Swaps in a minibinder against an anti-sigma factor antagonist

A tryptophan was the bulkiest residue of the site, a mostly helical patch on an anti-sigma factor antagonist from Streptosporangiaceae. The patch mixed greasy side chains with small polar and basic ones.

Target: MAELHISTEPITSDAGDGGSSGSLGVVTVRGTLDFITHEAASELFDKAFAQYGPHLVMDLLGLDFLDSRATGLLVSCWKRALDEGGWLALVAVEKGAARALWITGLASHVPVFPTVEAALAAAPPRAPQ

Starting binder, 76 residues: SVKEIIKKLEKIVKELKEEGEDSLAYILLDFVEEAEGYEKGEKPINKDIFDFYEFIAEERGMEDLEEVVEEFEKLQ

Structure prediction before any mutation:
């Protein structure tokens, strides 16, 4: 039950200079994100920010469970993206494991999309950092 | 004190239930559990928890919750 899988993939072409952080990262989260897996998730999100930030799409469609601590981690990620002049979007559905996004009002502030494709279509087209 | 913070949180949870905000009250019960764990010396409070409940307080206009979060952060 404490299984967590997180992978990160760049979306925009970074054909410019190496080491540029102007790309957008898609972070895919599957399994359980709770107090047991929270620290591992936090470390992986930090790495995604370092590699691709501050422009991230977090795909939560594969989540089986999300608790209050992990929802707080998402809030912290969103605030970090804003602080760094970037953009963060979530991919989730209201009837899924991430319903807390709507209960807390987070879905009214963080862009939430039903698919990764929709999130990428809404991403700032030219906001490299 | 942490005990006073727990009492304030429990009052907020009760008020939310009386207002029909059961789902939000349930989410705040997780904060009560965090505070109880801290009081017993079992674990420090994760910073993400303070960020989360501060966000809720601002989003829902809950000045009492905002004050509790601020008081709790100062005790750490």
């Amino acid at each position: 039950m404490a299984e967590l899988h997180i992978s990160t993939e760049p979306i925009t072409s970074d054909a410019g200079d190496g080491g540029s952080s102007g790309s957008l990262g898609v972070v895919t989260v599957r399994g359980t994100l709770d107090f047991i897996t929270h620290e591992a998730a936090s470390e992986l999100f930090d790495k995604a920010f370092a590699q691709y930030g501050p422009h991230l799409v977090m795909d939560l469609l594969g989540l089986d469970f999300l608790d209050s601590r992990a929802t707080g981690l998402l809030v912290s990620c969103w605030k970090r993206a804003l602080d760094e002049g970037g953009w963060l979007a979530l991919v989730a559905v209201e009837k899924g494991a991430a319903r807390a996004l709507w209960i807390t009002g987070l879905a009214s502030h963080v862009p939430v999309f039903p698919t990764v494709e929709a999130a990428l279509a809404a991403a700032p087209p030219r906001a490299p950092q | 004190s942490v005990k006073e913070i727990i009492k304030k949180l429990e009052k907020i949870v009760k008020e939310l239930k009386e207002e029909g905000e059961d789902s939000l009250a349930y989410i705040l019960l997780d904060f009560v559990e965090e505070a109880e764990g801290y009081e017993k010396g079992e674990k420090p409070i994760n910073k993400d928890i303070f960020d989360f409940y501060e966000f809720i307080a601002e989003e829902r206009g809950m000045e009492d919750l905002e004050e509790v979060v601020e008081e709790f952060e100062k005790l750490q």

All structures here were computed, so every effect on binding is a prediction, not a measurement. Each mutant was built on the running best, initially the starting binder, and compared with it. Swaps always refer to binder residues.

I49M + F55M changed the binder's third helix, where I49 lay against target R69 and F55 against target V75, W78, G105, L106 and H109. The pair was predicted to be harmless but brought no gain, and was not kept. M49 reached target S68 as well as R69, while M55 traded G105 and H109 for K79. Methionine apparently covered enough of the greasy patch to stand in for the ring.

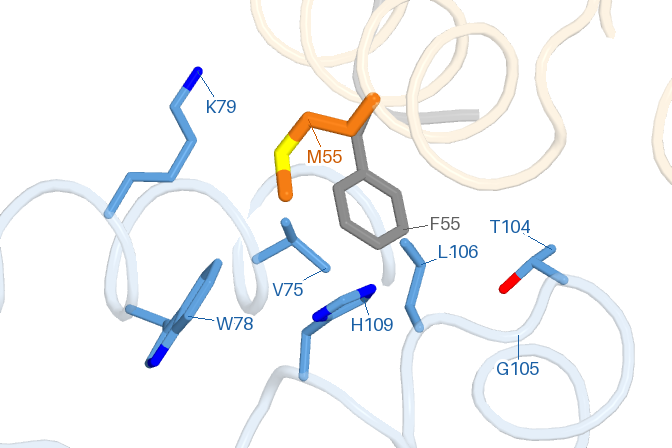
F55M near target V75, W78, K79 and L106, with the old side chain gray, the new one orange and target residues blue. The close-ups each come from a single predicted structure, whose polar contacts are dashed; the discussion ignores those that don't recur across predictions.

In I27E + N46H + F52L, the second-helix I27 had rested on target I103, the loop residue N46 had grazed target H38, and F52 had covered target S68, T71, G72 and T104. This mutant was predicted to be very helpful and became the running best. On the target, E27 hydrogen-bonded to S68 and touched T104, H46 met H38 and R69 and hydrogen-bonded to E39, and L52 kept all of the ring's partners but G72. New polar contacts or a better fit of leucine could explain the gain.

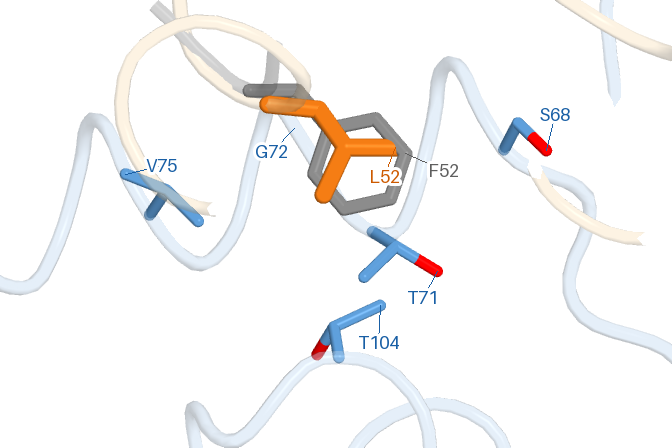
F52L beside target S68, T71, G72 and T104.

E27L replaced the glutamate that bonded to target S68 and touched T104. The prediction was a harmless swap with no advantage, so E27 stayed. Leucine only brushed target S68, I103 and T104, suggesting that the hydrogen bond was dispensable.

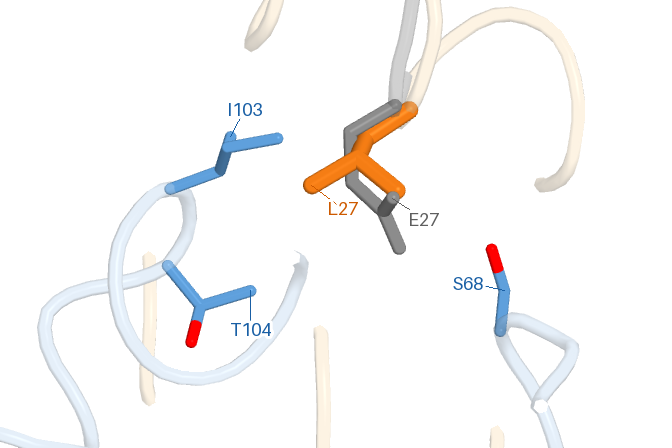
E27L near target S68, I103 and T104.

L24I + L52M + F55W altered a leucine skimming target I103, the leucine on target S68, T71 and T104, and the ring beside target W78. Predicted to be very harmful, it was dropped. No reliable bound arrangement emerged, so crowding by the larger tryptophan was only a guess.

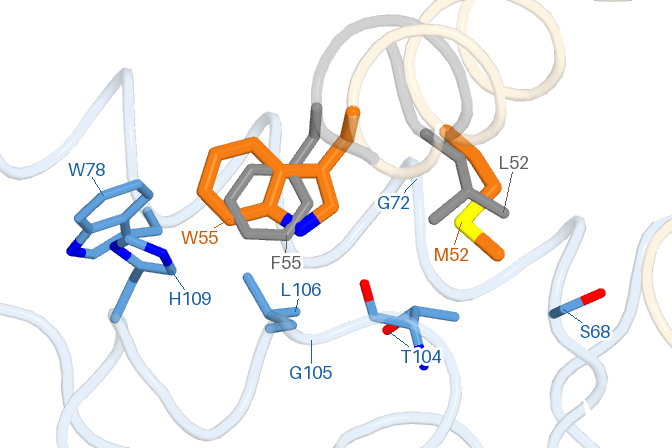
F55W and L52M with target S68, W78, T104, L106 and H109.

H46D + D48T changed the histidine bonded to target E39, along with a third-helix aspartate that hydrogen-bonded to target H38 and S76 and lay against R69, G72 and L73. The models predicted a very harmful effect, and neither swap was kept. D46 touched only target H38, and T48 bonded to H38 and the R69 backbone but lost S76. That loss, or an acid placed near target E39, may have been responsible.

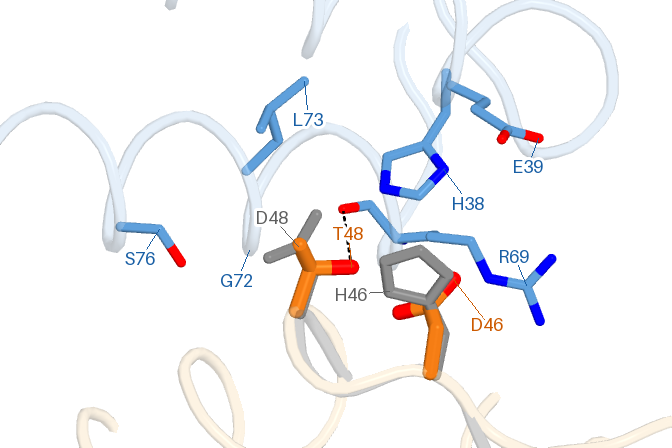
D48T and H46D near target H38, E39, R69 and S76.

S23P + D48E + I56M involved the same aspartate, a second-helix serine on target I103 and a third-helix isoleucine on target T104. The combination was predicted to be very harmful and was discarded. P23 and M56 kept those partners, but E48 lost its hydrogen bonds and binder H46 left target H38. Glutamate may have been too long, though proline could also have strained its helix.

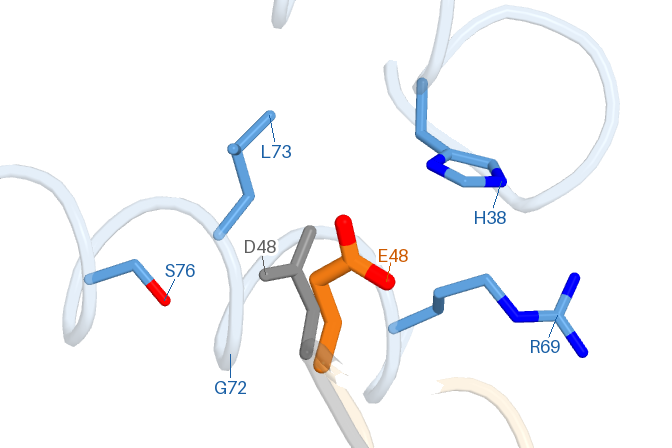
D48E beside target H38, R69, G72, L73 and S76.

S23E + R60K replaced the serine on target I103 and a third-helix arginine bonded to the I103 backbone. It was predicted to be helpful, and both swaps entered the running best. E23 stayed on I103 and formed a salt bridge with target R99, binder L24 settled onto I103, and K60 made only glancing contact. The charge pair was a plausible cause, though it was not tested alone.

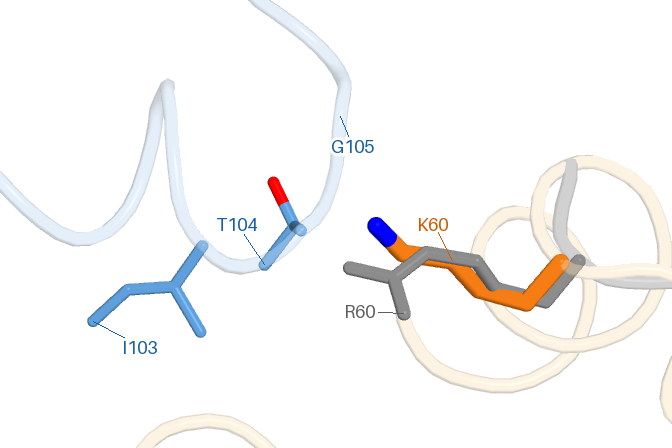
R60K near target I103, T104 and G105.

E54D shortened a third-helix acid with no lasting target contact. The swap was predicted to be harmless, without benefit, and was left behind. D54 also stayed clear of the target, which probably explained the tie, although binder H46 showed a steadier bond to target E39.

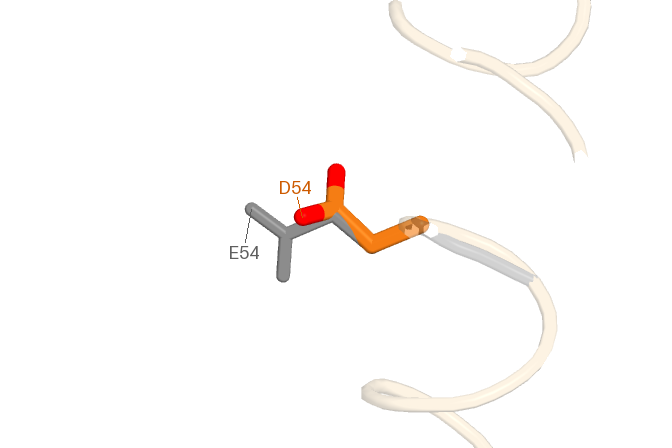
E54D, with no target residue close enough to be drawn.

Late in the third helix, E59L replaced a glutamate that touched target G105 and hydrogen-bonded to H109. This single swap was predicted to be very harmful, and E59 remained. Leucine touched both residues without bonding, and binder F55 lost target G105. A purely greasy side chain seemed ill suited to this edge of the site.

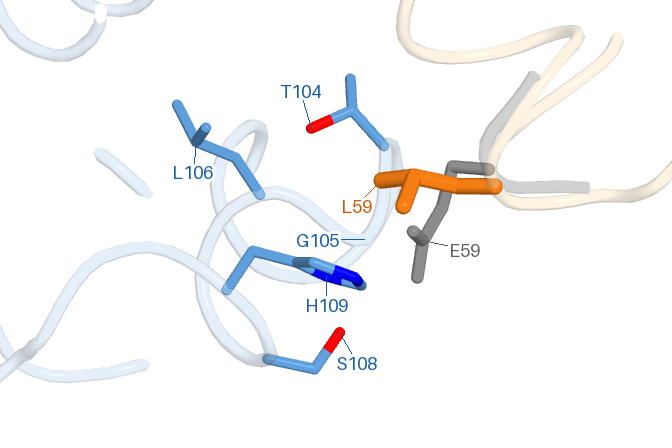
E59L near target G105, S108 and H109.

D48Y + Y53W + I56A changed the aspartate bonded to target H38 and S76, a tyrosine just reaching target S68, and the isoleucine on target T104. The prediction came out very harmful, and the mutant was set aside. Y48 lay across the aspartate's old partners but hydrogen-bonded to target S42 instead, W53 made no stable contact, and A56 hardly reached T104. Lost hydrogen bonds and thinner packing may both have counted.

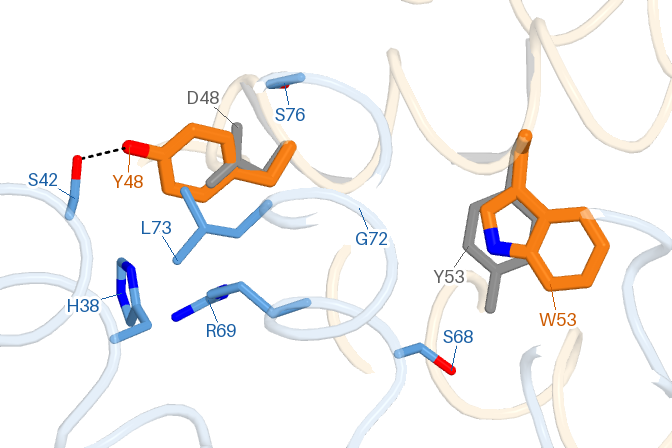
D48Y and Y53W with target H38, S42, S68 and S76.

D48Q + D51N + F55I replaced both third-helix aspartates bonded to target S76 and the ring beside target W78. Together they were predicted to be very harmful, and none was retained. The models could not place the binder with any certainty, perhaps because neighboring polar and greasy contacts were disturbed at once.

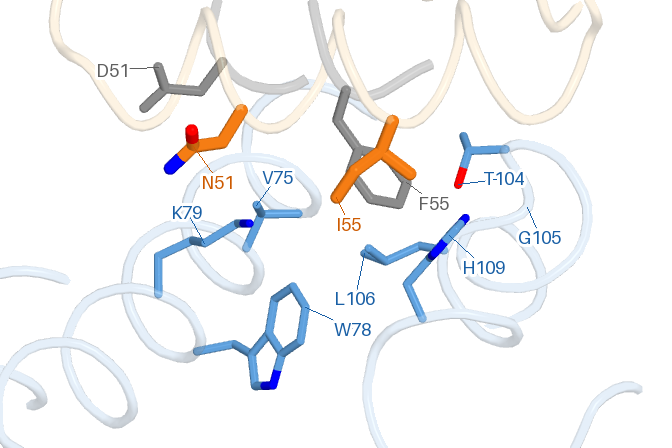
F55I and D51N near target V75, W78, K79 and L106.

I49T put a smaller, polar residue where isoleucine had lain against target S68 and R69. It was predicted to be helpful and joined the running best. T49 only skimmed R69, while binder H46 bonded to target E39 and let go of H38. The contacts did not clearly explain the gain, though threonine may have been more at home in these polar surroundings.

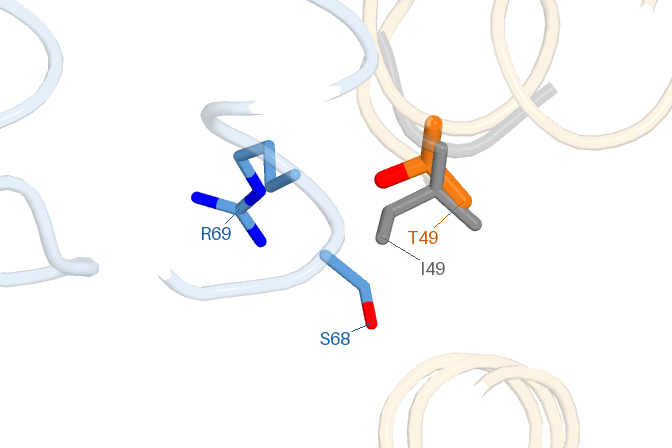
I49T beside target S68 and R69.

In L24Y + H46R, the leucine had rested on target I103, and the histidine had bonded to target E39 and touched R69. A very harmful effect was predicted, so both swaps were dropped. R46 made a salt bridge with E39, but Y24 scarcely met I103. Binder E23 lost its bridge to target R99, and binder D30 shifted from target S68 to R69, suggesting that the second helix had been displaced.

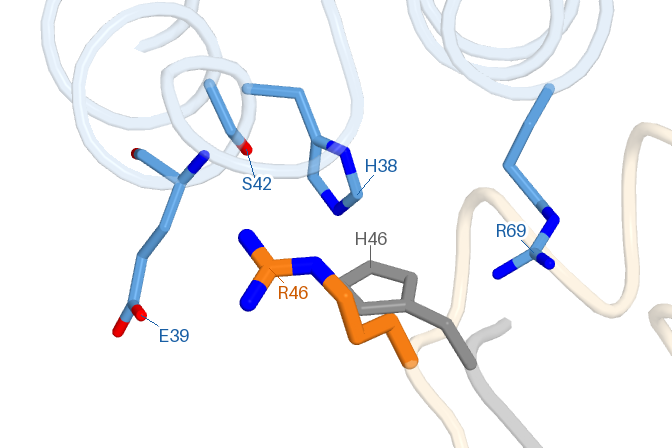
H46R near target H38, E39 and R69.

E59K reversed the charge of the glutamate on target G105 and H109. This was predicted to be harmless, though no better, and was not adopted. K59 lay against H109 without a hydrogen bond, and binder E27 and K60 leaned on target T104. Set beside the leucine result, this suggested that a long polar side chain mattered more than the bond or the sign of the charge.

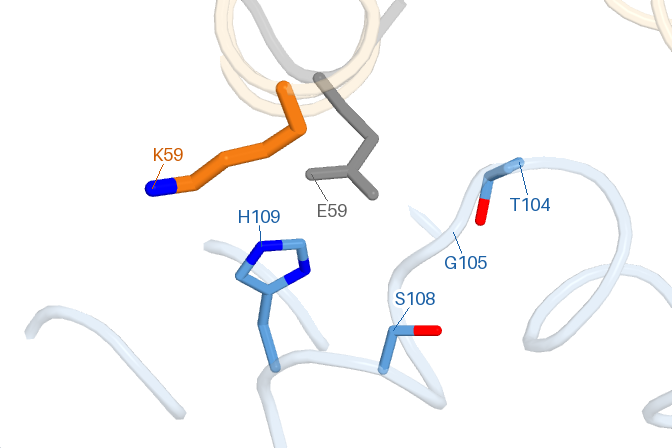
E59K near target G105, S108 and H109.

H46N + L52A + E73K changed the histidine on target E39 and R69, the leucine on target S68, T71 and T104, and a fourth-helix glutamate away from the interface. The mutant was predicted to be very harmful and went no further. N46 kept only R69, A52 grazed target S68 and G72, K73 found no partner, and binder F55 lost target W78. A gap left by alanine and the lost E39 bond probably outweighed new backbone hydrogen bonds involving target S68.

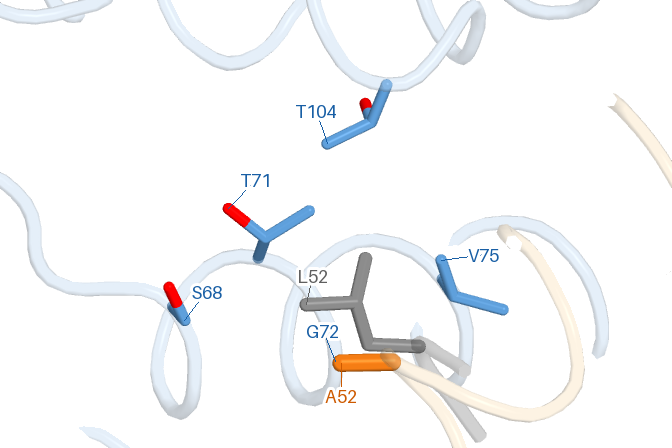
L52A beside target S68, T71, G72 and T104.

K47N replaced a third-helix lysine that only just reached target S76. The models predicted it to be harmless and no improvement, so K47 stayed. N47 made no lasting contact, and there had apparently been little to lose.

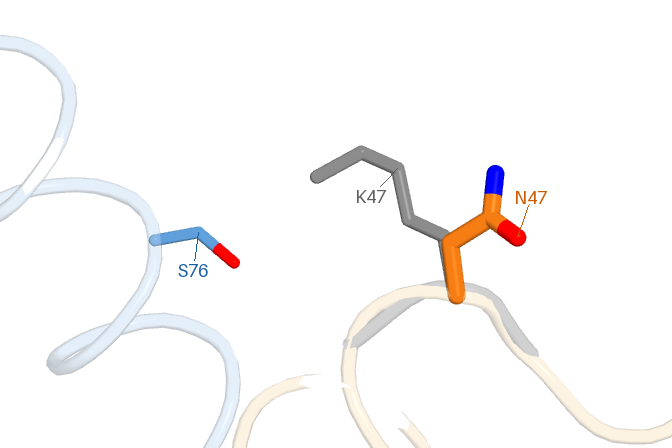
K47N near target S76.

The best design overall carried S23E + I27E + N46H + I49T + F52L + R60K. It was predicted to bind far better than the start, with a confidently modelled interface in which K60 bonded to the target I103 backbone.

Final binder: SVKEIIKKLEKIVKELKEEGEDELAYELLDFVEEAEGYEKGEKPIHKDTFDLYEFIAEEKGMEDLEEVVEEFEKLQ

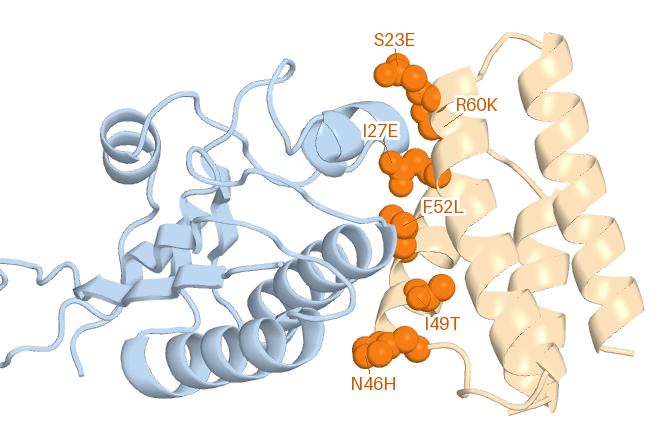
The final complex, with the target pale blue, the binder pale orange and side chains that differ from the start as orange spheres.

The predictions favored a greasy core on the binder's third helix: L52 on target S68, T71 and T104, I56 on T104, and phenylalanine or perhaps methionine at 55 against V75, W78 and L106. Beside it they favored D48 bonding to target H38 and S76, D51 to S76, and H46 to E39. On the second helix, the favored design paired E23 with target R99, L24 with I103, D30 with S68 and E34 with R69, though D30 and E34 were never varied. Binder position 49 did best with threonine, 59 suited a long charged residue, and 27, 47 and 54 tolerated the single swaps tried.

The clearest thing to avoid was leucine at binder position 59. The predictions also disfavored every mutant that replaced D48 or H46, put alanine at 52 or 56, or put tryptophan or isoleucine at 55, although each of these came with other swaps that could share the blame.